Reworking a nanobody against HmoA

The target is the heme-degrading monooxygenase HmoA from Thermosporothrix.

Target sequence: MFIMQASFEVARQFEDRMQAKYRKDREAIKEAEGNIAYECWRREHDTTVEYVFVSKWEQEADFKKWISRDAHKQEHREQIQRRRAGEDDGFSVKKVLHSFELFV

Starting nanobody, numbered sequentially along the chain: QVQLVESGGGLVQAGGSLRLSCAASGNSFLVYEMGWYRQTPGSQRELVATILRLRGGSAGNTNYVDSVKGRFTISGDNAKNTVYLQMSSLKPEDTAVYYCNLEDLYDPDINPEDYWGQGTQVTVSS

Predicted structure:
């Protein structure tokens, strides 16, 4: 079992972007081969909010297929293009990623 | 900060070979895609090859533009945090500046990041 924990911390004014990401990914992951579980944890800090996305997979390869899917990469590239065209509004994310194996 | 340093470019005769290297430093990304793009003056930067990386994991899927399939091979060395482009059967049309790219794939779709090297010149004489 492969486990990914991804923490994203944003300024409070950008919280709705994280919530939109969660709602979109929650629907998309239902069709992902090898996904066992997906959940999102939320906590507040003094000036920021943290969203932790936890996904569990039968194999590391299933996670790799999920993260490298064409729809995800296309959206990623479109957002990079907008930022370079000066459409960036100063949004930034502090992220911390950890992967785990199930200990048995 | 993430830095990408390309090396291995140069002048080579048609039919020859070169090996490009891209050493990454300062990245703590767990899941990312590295690759090579090339550009000639007056044109847009063109994808050449990509490789999926997982830190501490095995090498992932590779992808190539059709014009280099069978001639170019992308590979990685996790211990050195480096990717390579082995270029064989080089043609004059392969002449370009080759850029290394790193794209962090486990970013929110709403704040993606990618990084570029400064480029290395490849010149193939006829």
């Amino acid at each position: 079992m492969f486990i990914m924990q991804a923490s994203f911390e944003v300024a409070r004014q950008f919280e709705d972007r994280m919530q939109a990401k969660y709602r979109k990914d929650r629907e998309a992951i239902k069709e992902a081969e090898g996904n066992i579980a997906y959940e999102c944890w939320r906590r507040e800090h003094d000036t920021t909010v943290e969203y932790v996305f936890v996904s569990k997979w039968e194999q590391e390869a299933d996670f790799k297929k999920w993260i490298s899917r064409d729809a995800h990469k296309q959206e990623h590239r479109e957002q990079i293009q907008r930022r370079r065209a000066g459409e960036d509004d100063g949004f930034s994310v502090k992220k911390v990623l950890h992967s785990f194996e199930l200990f048995v | 900060q993430v830095q990408l340093v390309e090396s291995g470019g140069g002048l080579v005769q048609a039919g020859g070979s070169l090996r490009l290297s891209c050493a990454a430093s300062g990245n703590s990304f767990l899941v990312y895609e590295m690759g090579w793009y090339r550009q000639t003056p007056g044109s847009q930067r063109e994808l050449v090859a990509t490789i999926l990386r997982l830190r501490g994991g095995s090498a992932g899927n590779t992808n190539y533009v059709d014009s280099v399939k069978g001639r170019f091979t992308i590979s990685g060395d996790n211990a050195k945090n480096t990717v390579y482009l082995q270029m064989s059967s080089l043609k004059p049309e392969d002449t370009a500046v080759y850029y290394c790219n790193l794209e962090d794939l486990y970013d929110p779709d709403i704040n993606p990041e990618d990084y570029w090297g400064q480029g290395t010149q490849v010149t193939v004489s006829s």

Every structure and outcome here is a computed prediction, with no lab measurement behind it.

Problem: In the binder's CDR2, L52 rests against target K64 and S68, and L54 against target E60 and K64. With the swaps L52G and L54R, is binding stronger or weaker?

Solution: Weaker, by prediction, and no reliable pose emerges. Losing the leucine packing or bringing a positive charge near target K64 could be responsible. The starting sequence remains the working design.

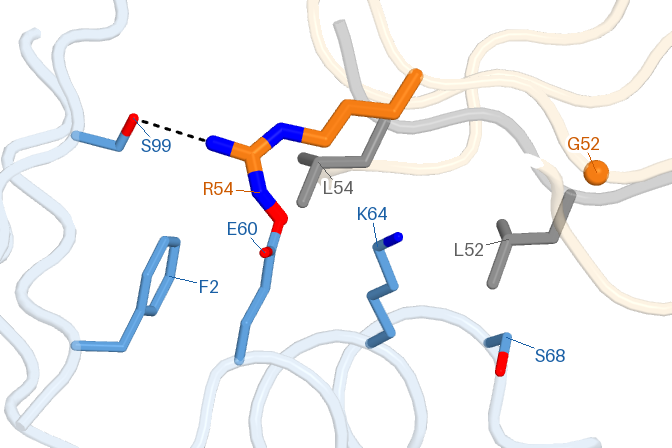
L52G and L54R near target E60, K64 and S68, with old side chains gray, new ones orange and target residues blue. These views use one predicted model apiece and draw its polar contacts as dashes; the text follows the consensus of the predictions, so the two can differ.

Problem: In the binder's CDR3, P108 lies against target F8 and V93, while N111 hydrogen-bonds to target R83 and touches F91 and V93. Would P108G with N111Q strengthen the grip?

Solution: Yes, predicted binding strengthens, and both swaps enter the working design. G108 only grazes the target, while Q111 hydrogen-bonds to the backbone of target F91. Glycine may let the loop resettle as the longer amide reaches a new partner, though neither swap is tested alone.

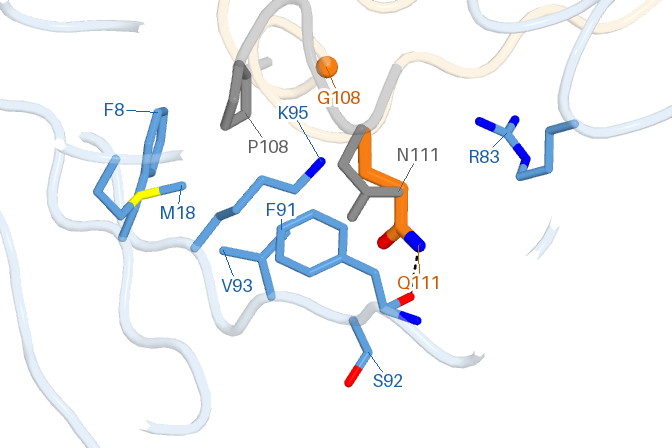
P108G and N111Q with target F8, R83, F91 and V93.

Problem: Binder L54 touches target F2, E60 and K64, and binder S58 hydrogen-bonds to that lysine. True or false: the L54F, S58G variant and the working design bind about equally?

Solution: False; the variant is predicted to bind worse. F54 touches only target K64, and G58 has no lasting contact. The ring may fit poorly, and glycine has no hydroxyl to offer.

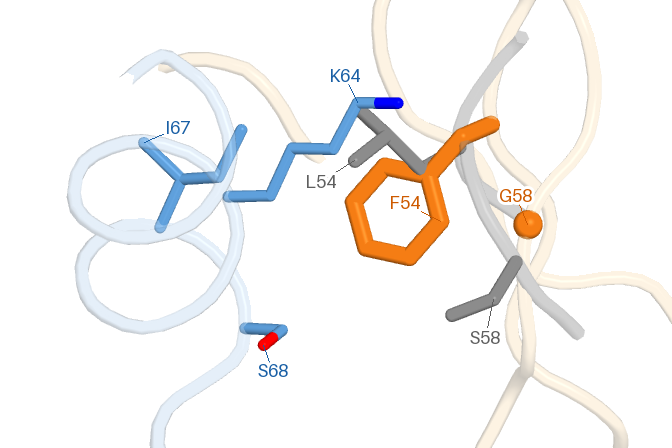
L54F and S58G near target K64, I67 and S68, with the old binder laid onto the new pose.

Problem: Binder E103, in CDR3, forms a salt bridge with target R77. Is E103K worth making?

Solution: Probably not; binding is predicted to fall, and the pose becomes uncertain. A lysine here would likely be repelled by a target helix carrying K73 and R77.

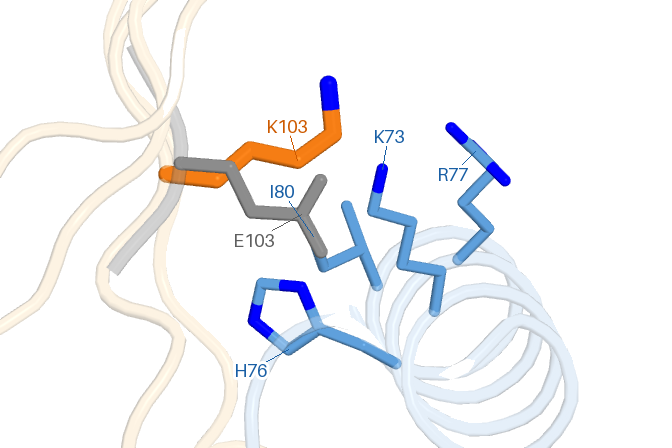
E103K beside target K73, H76 and R77.

Problem: Binder Q111 hydrogen-bonds to the backbone of target F91 and leans on V93. What happens to binding with Q111S?

Solution: It is predicted to go down. S111 merely brushes the target, and the backbone hydrogen bond disappears. Serine is probably too short to span the gap.

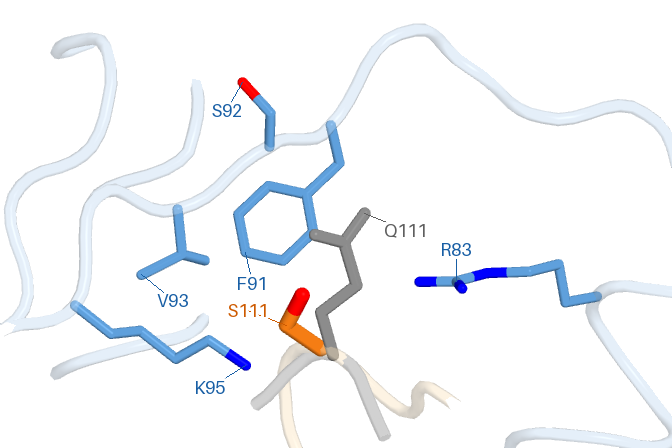
Q111S with target F91, S92 and V93.

Problem: Binder S58 hydrogen-bonds to target K64, and binder I110, in CDR3, sits among target F8, M18, K21 and F91. Do S58T and I110F make binding stronger or weaker?

Solution: Stronger, in the prediction, and the working design takes both. T58 hydrogen-bonds to target E60 as well as K64. F110 keeps the isoleucine's partners and also reaches target F53, plausibly filling an aromatic pocket better. Either swap could supply the gain.

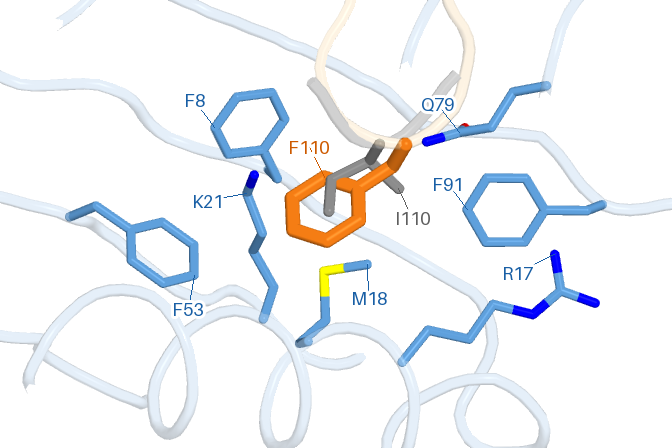
I110F among target F8, M18, K21, F53 and F91.

Problem: Binder L30, in CDR1, lies against target M4, L97 and H98. Would L30E tighten the binder's hold?

Solution: Yes, the predicted hold tightens, so E30 joins the working design. The glutamate touches only target L97 and forms no salt bridge, so the contacts do not explain the gain.

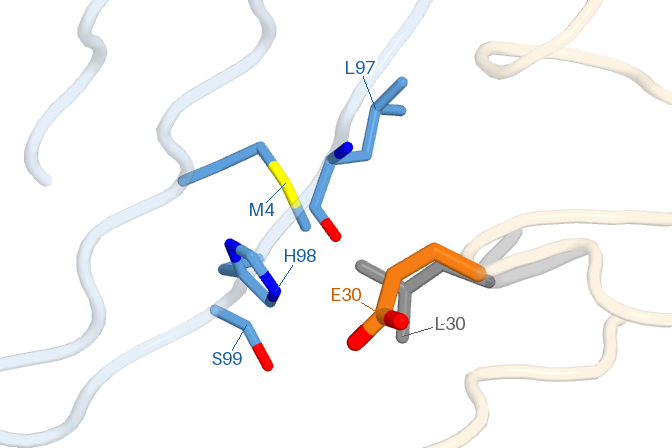
L30E near target M4, L97 and H98.

Problem: Binder G108 grazes target H76 and K95, while binder Q111 touches target F91 and V93 and hydrogen-bonds to the F91 backbone. True or false: G108K with Q111V leaves binding about equal?

Solution: False; predicted binding is far worse. K108 meets target D70 and H76, and V111 keeps the packing but cannot make the side-chain hydrogen bond. That loss echoes Q111S, although the lysine may also disturb the loop.

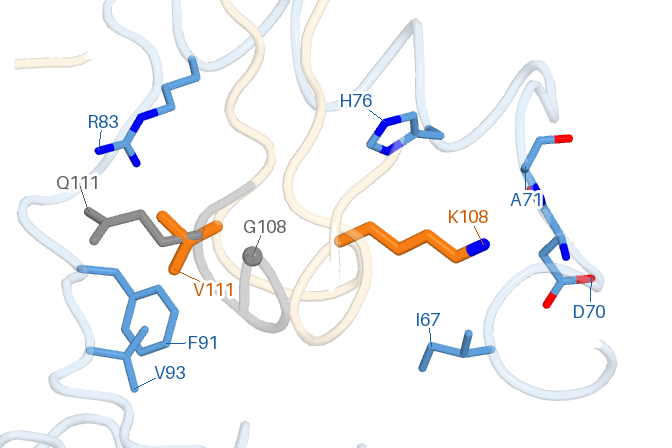
G108K and Q111V with target D70, H76, F91 and V93.

Problem: Binder T58 hydrogen-bonds to target E60 and K64. Binder P112, in CDR3, rests on target H76, Q79 and I80, with its backbone bonded to R83. Are T58S and P112V worthwhile?

Solution: Probably not; a large drop is predicted. V112 keeps the proline's contacts, but S58 loses the backbone hydrogen bond to target E60, and binder E113 loses its salt bridge to target R83. Proline's rigidity or threonine's methyl group may help hold its loop in shape.

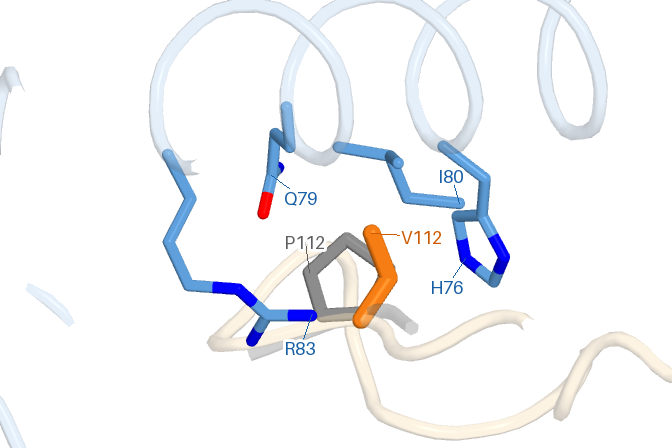
P112V against target H76, Q79, I80 and R83.

Problem: Binder V31, in CDR1, touches target F63 and I67, and binder T58 bonds to target E60 and K64. What do V31W and T58D do to binding?

Solution: They lower it sharply in the prediction. W31 adds target M4 and K64 as neighbors, and D58 trades the threonine's hydrogen bonds for a salt bridge with K64. Binder E30, L52 and L54 each lose packing, suggesting that the new residues displace the surrounding loops.

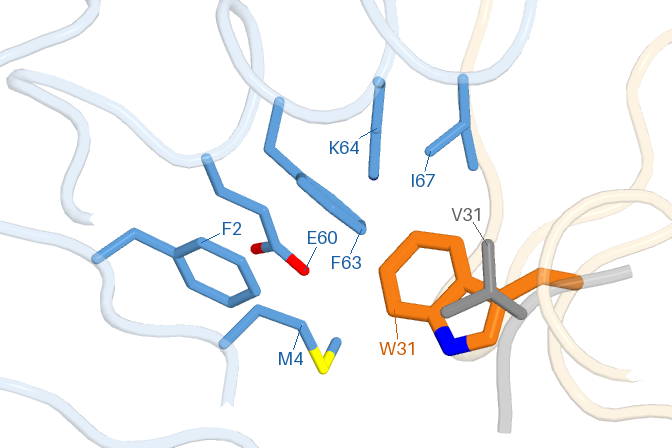
V31W among target M4, F63, K64 and I67.

Problem: Binder L105, in CDR3, touches target I67 and H72 and bonds through its backbone to H76, which binder G108 brushes. With L105T and G108D, is binding stronger or weaker?

Solution: Much weaker, as modelled. T105 gives up the packing and bonds through its backbone to target H72 instead. D108 hydrogen-bonds to that histidine but sits near target E75. Lost hydrophobic contact and charge repulsion may both contribute.

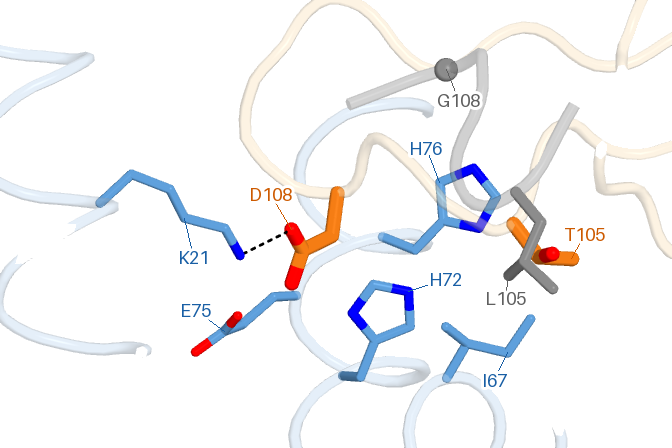
L105T and G108D near target I67, H72, E75 and H76, with the old binder laid onto the new pose.

Problem: Binder V31 rests on target F63 and I67, while binder T58 links target E60 and K64. Would V31I with T58R strengthen the grip?

Solution: No, the predicted grip weakens greatly. I31 additionally reaches target M4 and L97, and R58 forms a salt bridge with target E60. The threonine's hydrogen bonds vanish, however, and binder L54 leaves target F2 and E60. As with T58D, a salt bridge may be a poor replacement, though position 31 changes in both variants too.

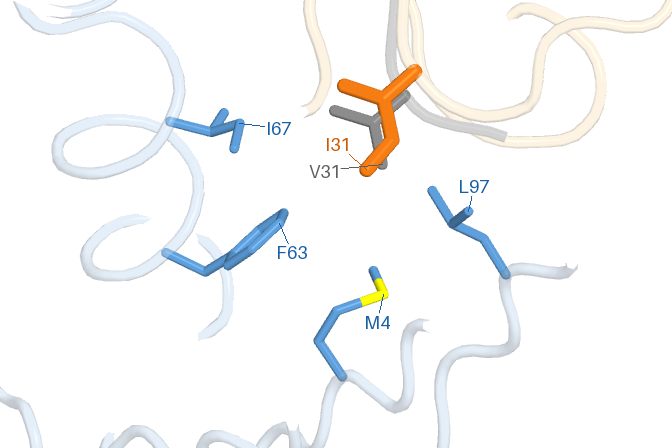
V31I with target M4, F63, I67 and L97.

Problem: Binder E33, in CDR1, forms a salt bridge with target K73, and binder P112 sits on target H76, Q79 and I80. True or false: the E33A, P112G variant binds about as well as the working design?

Solution: False; it is predicted to bind far worse, with no dependable pose. Alanine removes a charge that complements the target, and glycine probably loosens CDR3. Their effects cannot be separated.

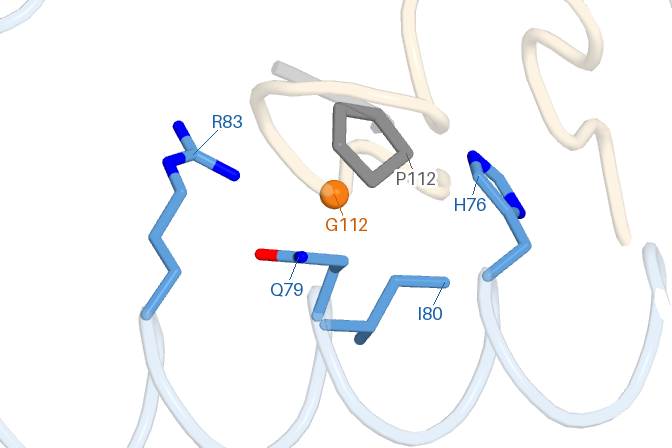
P112G near target H76, Q79, I80 and R83.

Problem: Binder F29, in CDR1, makes only glancing contact with target K95. Is F29M worth a try?

Solution: Not for binding; essentially no change is expected, and the working design keeps F29. M29 finds no stable partner, so the ring probably contributes little to the interface.

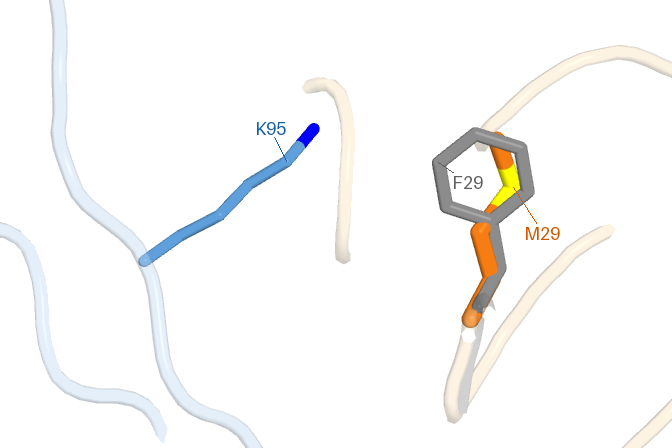
F29M near target K95.

Problem: Binder F29 skims target K95, and binder G108 skims target H76 and K95. What happens to binding with F29D and G108Y?

Solution: It is predicted to plunge. D29 gains a salt bridge with target K95, and Y108 lies against target H72 and H76, while binder L105 loses its packing on H72. Tyrosine may crowd the loop, which would fit the poor results with lysine and aspartate at 108, but each comes with a second swap.

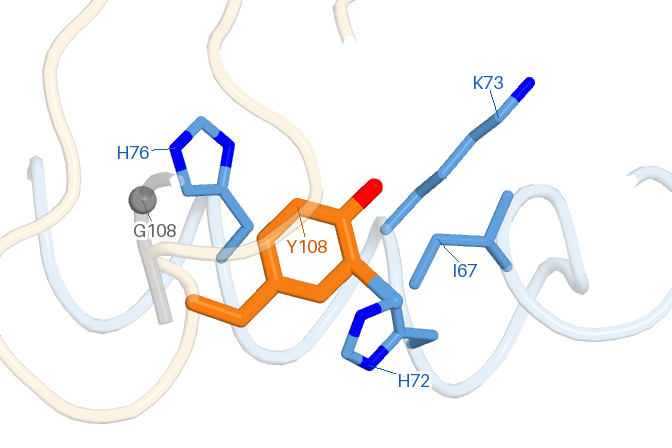
G108Y near target H72, K73 and H76, with the old binder laid onto the new pose.

Problem: Binder E33 pairs with target K73, and binder T58 bonds to target E60 and K64. Do E33T and T58S give stronger or weaker binding?

Solution: Far weaker, by prediction. T33 has no persistent contact, S58 bonds only to target K64, and binder Y106 slips off target M4 and F63. Both swaps remove polar links, and either could cause the fall.

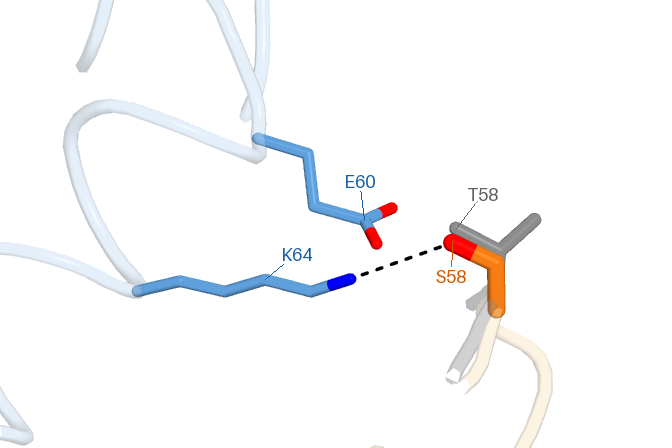
T58S with target E60 and K64.

The best design overall carries L30E, S58T, P108G, I110F and N111Q. It is predicted to bind far better than the start, with moderate confidence in the modelled interface.

Final sequence: QVQLVESGGGLVQAGGSLRLSCAASGNSFEVYEMGWYRQTPGSQRELVATILRLRGGTAGNTNYVDSVKGRFTISGDNAKNTVYLQMSSLKPEDTAVYYCNLEDLYDGDFQPEDYWGQGTQVTVSS

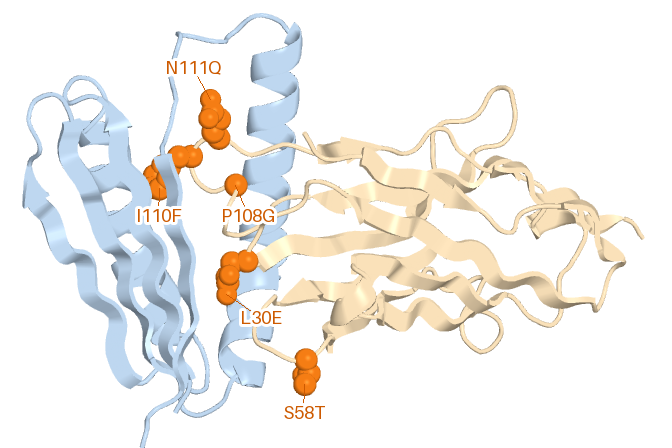
The whole final complex, with the target pale blue, the binder pale orange and side chains that differ from the start as orange spheres.

Against HmoA, the predictions favor a CDR3 that covers the target's hydrophobic surfaces. Binder Y106, never swapped, lies on target M4, A6, F63, I67 and L97, with binder L105 alongside. An aromatic at binder 110 suits the pocket around target F8, F53 and F91, and a long amide at 111 reaches the F91 backbone. Glycine at 108 and proline at 112 appear to support this arrangement.

Elsewhere, the favored binder has valine at 31, leucines at 52 and 54, and threonine at 58 linking target E60 and K64. Acidic binder residues meet the target's positive charges: E33 with K73, D104 with K95, D109 with K21, E113 with R83 and D114 with R84. Glutamate is also preferred to leucine at binder 30, for unclear reasons.

The clearest swaps to avoid are lysine at binder 103 and serine at 111, each predicted to weaken binding alone. Paired swaps also argue against more bulk at 31 or 108, a charge at 58, and removing the acid at 33 or the proline at 112. An extra contact or salt bridge is not enough when the neighboring interactions give way.